Client: My target is an archaeal ArsR family transcriptional regulator: MCGDRRKECCKQNHSKFQQYFRALHCPTRWIIIRLIGDGTRSTNEIFEGLQKAGEGISKSGLYYHLSEMEKAGIIELAEYREVGGGAPEKVWKLKTKEIKINLLTDLPEVLSHD

The starting design is a 78-residue minibinder: SGYERELERIMAELNRPYRRVMRKADNGASLDEARADIDEFFSLARENIALLAKIGKPVSLELTIYIAYVLKVIEERQ

A model of the two together, with the target as the first chain:
């Protein structure tokens, strides 16, 4: 699941609460969150931090994690960094440090009590 | 900071059985095939929770989510 990005794909529609749980059940993504922290980190800095943490993911695996975290509203693009001679590098920041759950709109539908 | 270091150590240790449970679940493993990893995961989870209780802190969202997912694996296979 966490090491194989194709197996992490879920096509079901879910409540906002379930979407956060699905996005955050993977330990690699928690390591990414801690690497970014209160600051910003480029994709390459995150990759290097993951390697130092013993995470054996590929660059493409990292791109998939970042894409899914962005879709879930966990991270956002802070800037593009010019690195000379090549394409600009994406720099990420946490979009939120808190997850807020609206009890009226965000919880999954409660099982019916008939 | 000694408590923070120990909590980080326990979380790092439980990631391994957690990943094994999830990978086995992805590969169609039975509960019997995943049982040892599930037991190891909960042993470490209990250790983390016990330490948090000693210092008056709530269970982290990270651990809460991992527990929910391991319970889901168990429930789906009963």
């Amino acid at each position: 699941m966490c090491g194989d990005r194709r197996k992490e794909c879920c096509k079901q529609n879910h409540s906002k609460f379930q979407q956060y749980f699905r996005a955050l059940h993977c330990p690699t993504r928690w390591i990414i969150i801690r690497l970014i922290g209160d600051g910003t980190r480029s994709t390459n800095e995150i990759f290097e931090g993951l390697q130092k943490a013993g995470e054996g993911i590929s660059k493409s695996g990292l791109y998939y994690h970042l894409s899914e975290m962005e879709k879930a509203g966990i991270i956002e693009l802070a800037e593009y960094r010019e690195v000379g001679g090549g394409a600009p590098e994406k720099v990420w920041k946490l979009k939120t440090k808190e997850i807020k759950i609206n009890l009226l709109t965000d919880l999954p539908e409660v099982l019916s009590h008939d | 900071s000694g408590y923070e270091r120990e909590l980080e150590r326990i979380m790092a240790e439980l990631n391994r059985p957690y990943r094994r449970v999830m990978r086995k679940a992805d590969n169609g493993a039975s509960l019997d095939e995943a049982r040892a990893d599930i037991d190891e995961f909960f042993s470490l989870a209990r250790e983390n929770i016990a330490l948090l209780a000693k210092i008056g802190k709530p269970v982290s969202l990270e651990l809460t989510i991992y527990i929910a997912y391991v319970l889901k694996v168990i429930e789906e296979r009963q």

Where do they meet?

Consultant: On a mostly helical patch of the target. The binder's helix 3 lies against target Phe21, Leu24, His25 and Trp30, while its helix 1 covers target Pro27. Target Arg34 and Glu55 provide salt bridges. All structures and binding effects here are computed estimates that await experimental confirmation.

Client: What's Asp26Lys + Tyr66Phe likely to do to binding?

Consultant: Likely very little, so the start remains the working design. Binder position 26, in helix 1, gives up a marginal touch with target Met1. In helix 3, Phe66 keeps the tyrosine's contacts with target His25, Pro27 and Trp30 and adds Cys26, suggesting the hydroxyl is dispensable. Binder Arg19 also gains a hydrogen bond to target Thr28.

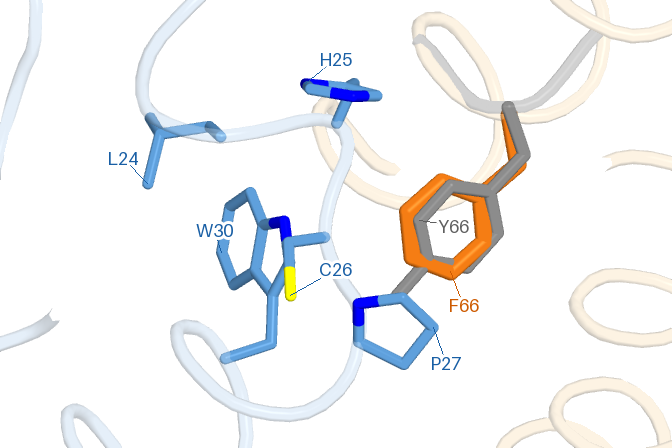
Tyr66Phe, with the old side chain gray, the new one orange, and target residues including His25, Pro27 and Trp30 blue. Only one of the repeated predictions is pictured each time, with dashes for its possible hydrogen bonds; only those that persist from model to model count as bonds in the text.

Client: What is the expected effect of Leu61Trp?

Consultant: It is expected to diminish binding. Leu61, in helix 3, rests on target Trp30, whereas the much larger tryptophan meets target Phe17 and Phe21 instead, apparently a poor exchange.

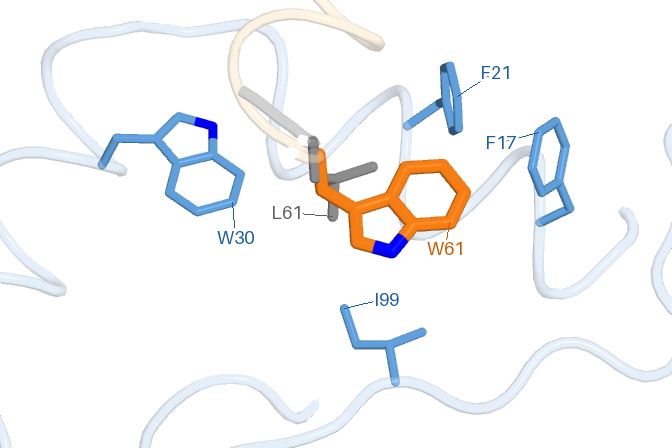
Leu61Trp with target Phe17, Phe21, Trp30 and Ile99.

Client: Is the Asp26Phe + Glu62Ser variant going to bind worse?

Consultant: Yes, far worse in the prediction, with no reliable placement on the target. Asp26 only grazes target Met1, but Glu62, in helix 3, leans on target Trp30 and forms a salt bridge with Arg34. Neutral serine cannot replace that bridge, a plausible cause, though this round doesn't separate the edits.

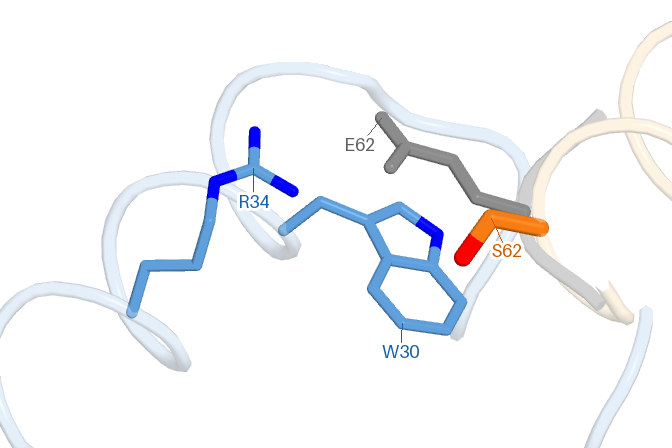
Glu62Ser laid onto the earlier design's pose, with target Trp30 and Arg34.

Client: What's Asn15Val + Ile65Phe likely to do?

Consultant: Likely enhance binding, and both edits enter the working design. Val15, in helix 1, touches target Pro27 as asparagine does. In helix 3, Ile65 contacts target Phe21, Leu24 and His25; Phe65 leaves His25 but adds Phe17, Tyr20 and Ile99. Binder Arg19 gains a hydrogen bond to target Thr28, and binder Leu61 reaches target Ile99. The ring plausibly fills this aromatic pocket better, and nonpolar valine may suit proline, but neither earns the credit alone.

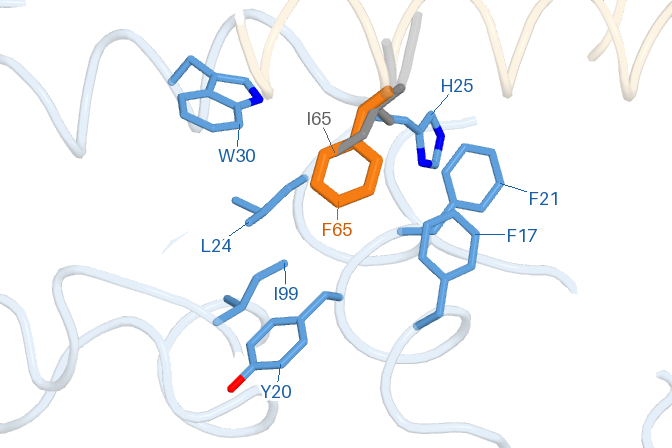
Ile65Phe with target residues including Phe17, Tyr20, Phe21 and Leu24.

Client: What effect should I expect from Met22Tyr + Glu62Met?

Consultant: Expect much weaker binding. No dependable bound arrangement emerges, so the new contacts are unknown. Met22, in helix 1, touches target Cys2 in the working design. Tyrosine may fit poorly there, and methionine at 62 lacks the charge to pair with target Arg34.

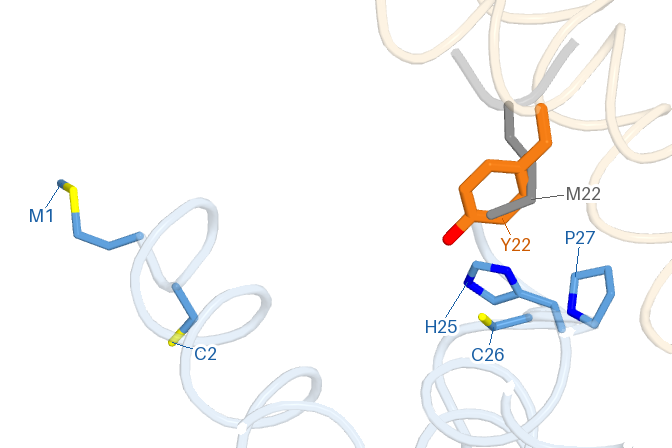
Met22Tyr with target Met1, Cys2, His25, Cys26 and Pro27.

Client: Is the Glu75Arg variant going to bind worse?

Consultant: No, it is predicted to bind better, so Arg75 joins Val15 and Phe65 in the working design. Neither side chain at this helix 3 position holds a steady contact with the target, so contacts don't explain the gain. Longer-range electrostatics is one possibility.

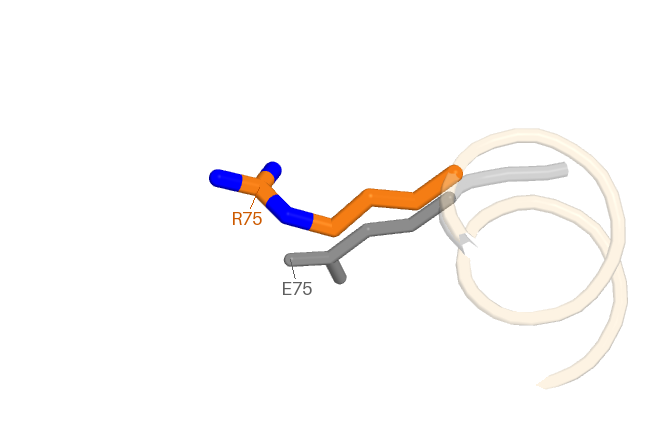
Glu75Arg, with no target residue near enough to draw.

Client: What's Leu61Ile + Phe65Trp likely to do?

Consultant: Likely diminish binding greatly. In the current working design, Phe65 contacts target Phe17, Tyr20, Phe21, Leu24 and Trp30; tryptophan loses Tyr20. Ile61 keeps target Trp30 but loses Ile99, and binder Tyr69 comes off target Phe21. The altered shapes may keep helix 3 from seating well.

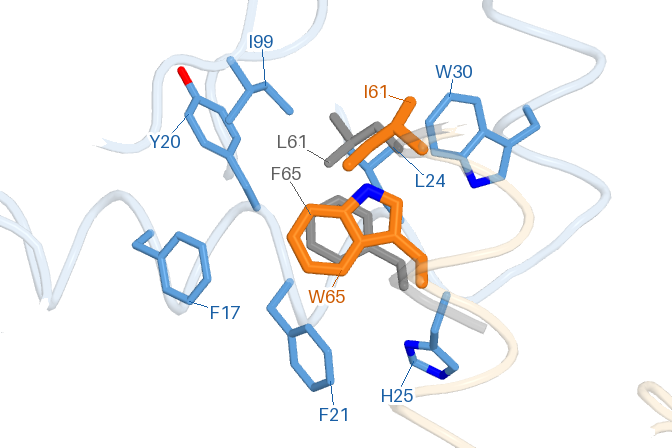
Leu61Ile + Phe65Trp with target residues including Tyr20, Phe21, Trp30 and Ile99.

Client: What is the expected effect of Tyr18Phe + Tyr69Thr?

Consultant: A large expected loss of binding. In helix 1, Phe18 stays on target Pro27 but lacks the hydroxyl that bonds to the target's His25 backbone. In helix 3, the smaller Thr69 keeps target Phe21 but loses His25, and binder Lys72 loses Phe21. Both edits loosen the hold on His25, and either could be responsible.

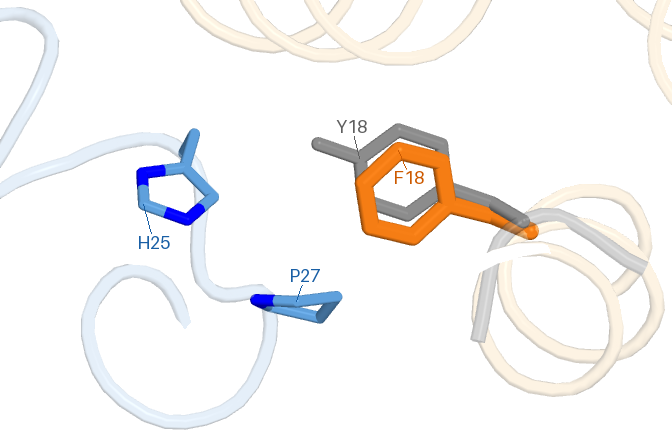
Tyr18Phe with target His25 and Pro27.

Client: Will Leu61Val + Glu62Leu bind worse?

Consultant: Yes, far worse as modelled, and its position on the target is uncertain. Valine may be too short to span target Trp30 and Ile99 as Leu61 does, and leucine at 62 cannot form the salt bridge to target Arg34.

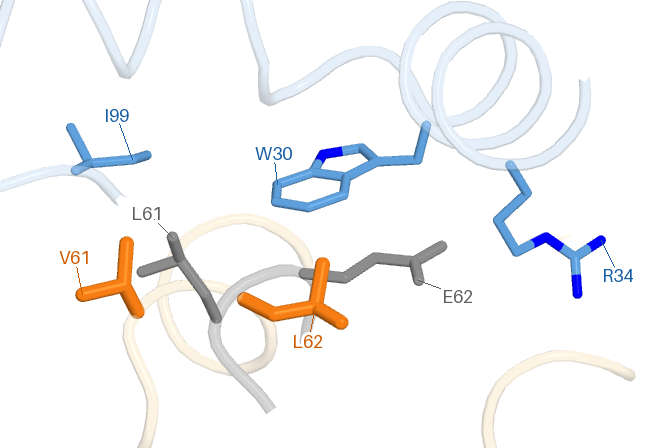
Leu61Val + Glu62Leu with target Trp30, Arg34 and Ile99.

Client: What's Phe65Met likely to do?

Consultant: Likely diminish binding. Methionine retains target Tyr20, Phe21 and Leu24 but gives up Phe17 and Trp30. A slim, flexible chain seems to fill this pocket less well than a flat ring.

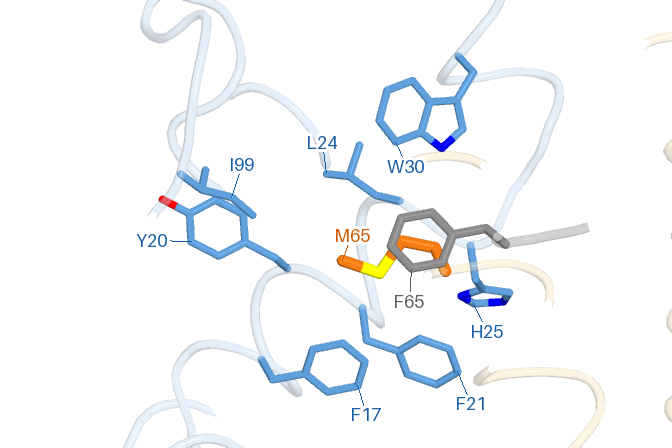
Phe65Met with target residues including Phe17, Tyr20, Phe21 and Trp30.

Client: What should I expect from Glu62Ile?

Consultant: Binding is expected to fall sharply, with no trustworthy bound structure. As a lone edit, it suggests that hydrophobic bulk beside target Trp30 cannot replace glutamate's pairing with target Arg34.

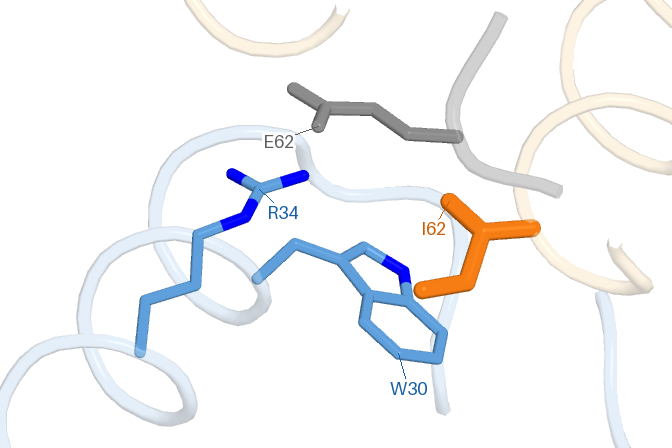
Glu62Ile with target Trp30 and Arg34.

Client: Is Glu62Arg going to bind worse?

Consultant: Yes, it is predicted to. Arginine still lies on target Trp30, but the bridge to Arg34 goes, and binder Leu61 slips off Trp30. The contacts don't explain why reversing the charge costs less than isoleucine does.

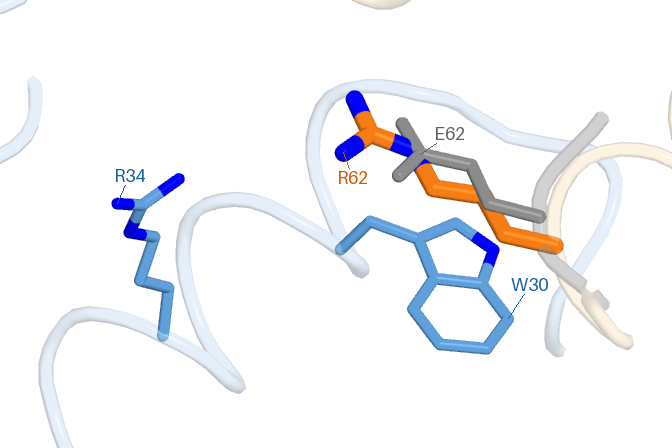
Glu62Arg with target Trp30 and Arg34.

Client: What's Arg19Glu likely to do?

Consultant: Likely weaken binding. Arg19, in helix 1, touches target Pro27, hydrogen-bonds to Thr28 and pairs with Glu55. Glutamate keeps only Pro27 and brings a negative charge near Glu55, probably turning attraction into repulsion. A new contact between binder Met22 and target Pro27 doesn't make up for it.

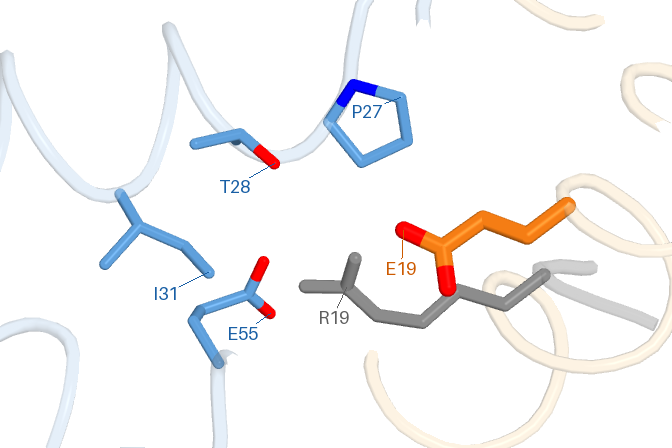
Arg19Glu with target Pro27, Thr28, Ile31 and Glu55.

Client: What is the expected effect of Glu62Val?

Consultant: It is expected to diminish binding greatly. Valine touches target Trp30 but cannot pair with Arg34, and binder Tyr66 loses Trp30. Binder Met22 and Arg75 pick up target Pro27 and Leu111 respectively, apparently too little to compensate.

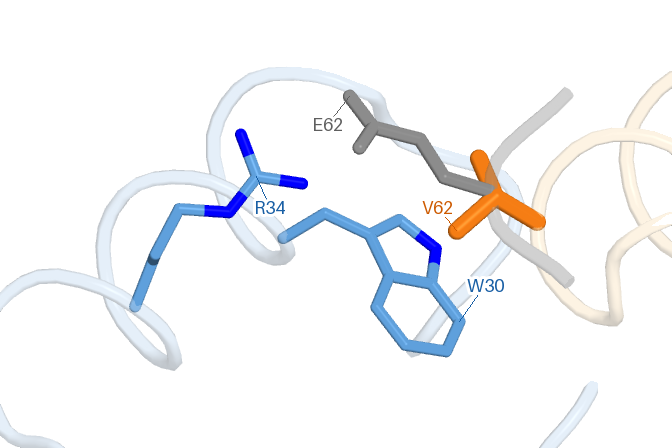
Glu62Val with target Trp30 and Arg34.

Client: Will Phe65Trp alone bind worse?

Consultant: Yes, far worse by prediction. Tryptophan trades target Tyr20 for Ile99. Although binder Tyr69 gains a hydrogen bond to the target's Phe21 backbone, binder Leu61, Tyr66 and Lys72 lose target Ile99, His25 and Phe21 respectively. The larger ring seems to unsettle its neighbors.

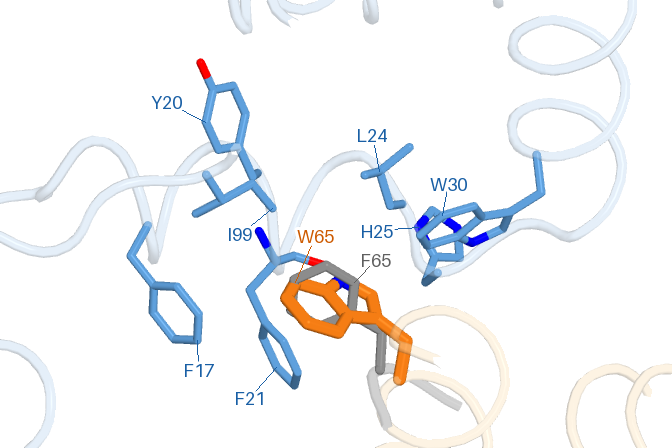
Phe65Trp with target residues including Tyr20, Phe21, His25 and Ile99.

Client: What's Glu62Ala likely to do?

Consultant: Likely weaken binding severely. Even alanine keeps contact with target Trp30, which points to the missing salt bridge with target Arg34 as the main cost.

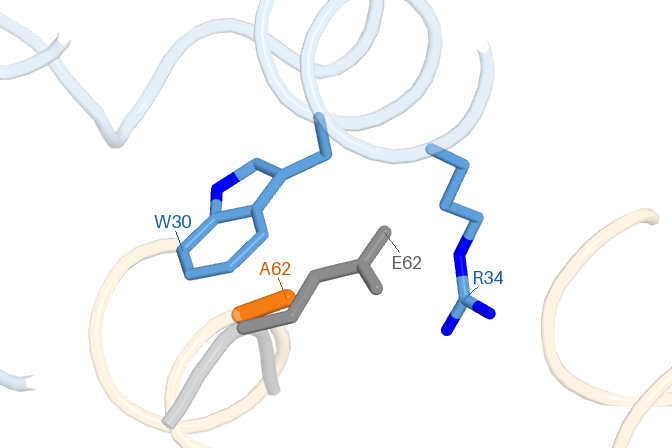
Glu62Ala with target Trp30 and Arg34.

Client: What effect is expected from Tyr66His?

Consultant: Weaker binding is expected. Tyr66 lies across target His25, Pro27 and Trp30. Histidine keeps Pro27 and hydrogen-bonds to the His25 backbone, but no longer packs against His25 or Trp30. Broad ring contact seems worth more here than that bond.

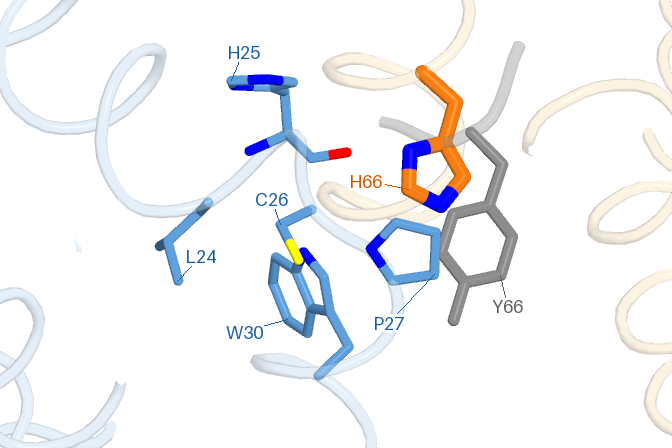
Tyr66His with target residues including His25, Pro27 and Trp30.

Client: Is Arg19Phe going to bind worse?

Consultant: Yes, worse as computed. Phenylalanine preserves the contact with target Pro27 but loses the polar links to Thr28 and Glu55. Since it brings no repelling charge, those links appear valuable in themselves.

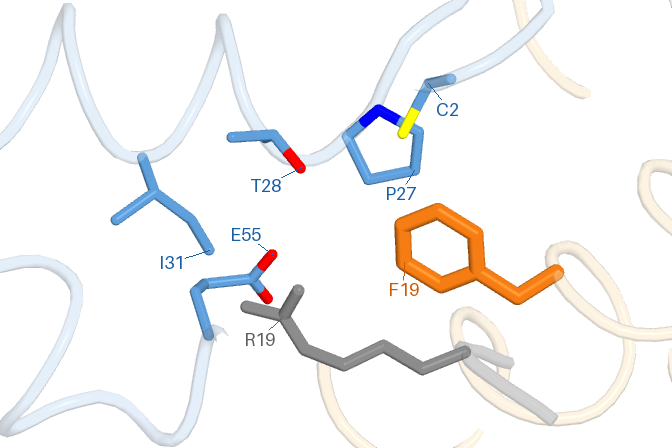
Arg19Phe with target residues including Pro27, Thr28 and Glu55.

Client: What's Val15Leu + Met22His likely to do?

Consultant: Likely diminish binding. Leu15 touches target Pro27 as valine does. Met22 only brushes target His25 and Pro27, whereas His22 contacts target Cys2 and His25 and hydrogen-bonds to the latter. However, binder Arg19 loses its bond to target Thr28. That may outweigh the gains, though neither edit can be singled out.

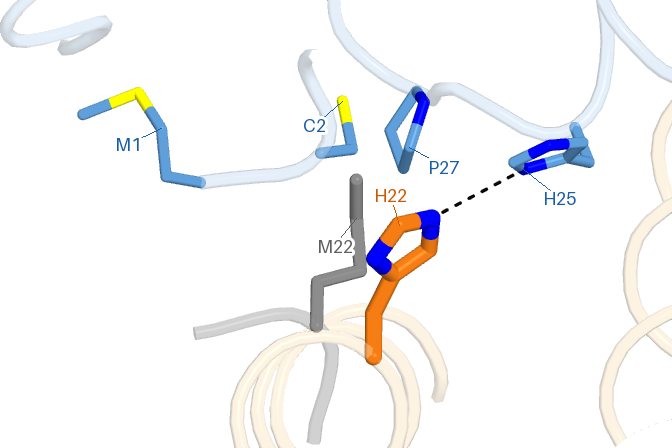
Met22His with target Met1, Cys2, His25 and Pro27.

Client: Which design ranks highest overall?

Consultant: The one carrying Asn15Val + Ile65Phe + Glu75Arg. It is predicted to bind far better than the start, with a confidently modelled interface: SGYERELERIMAELVRPYRRVMRKADNGASLDEARADIDEFFSLARENIALLAKIGKPVSLELTFYIAYVLKVIRERQ

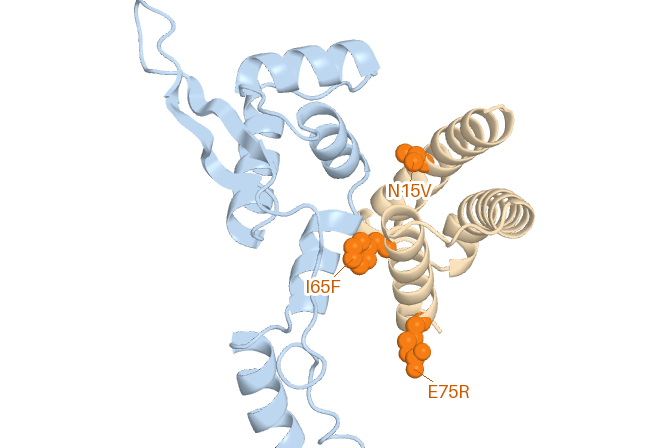
The whole final complex, with the target pale blue, the binder pale orange and the side chains that differ from the start as orange spheres.

Client: So what does this target want from a binder?

Consultant: The predictions favor an aromatic core flanked by complementary charges. On the binder's helix 3, that means phenylalanine at 65 among target Phe17, Tyr20, Phe21, Leu24 and Trp30, leucine at 61, tyrosine or probably phenylalanine at 66, and especially glutamate at 62 facing target Arg34. On helix 1, they favor arginine at 19 for target Thr28 and Glu55. Binder Tyr18 and Tyr69, both holding target His25, are supported as a pair, and Val15 only alongside Phe65. Binder Arg75 helps without a steady contact.

They disfavor removing or reversing the charges at binder positions 19 and 62, tryptophan at 61 or 65, methionine at 65 and histidine at 66. Extra bulk or a new hydrogen bond seems a poor bargain when it displaces existing contacts.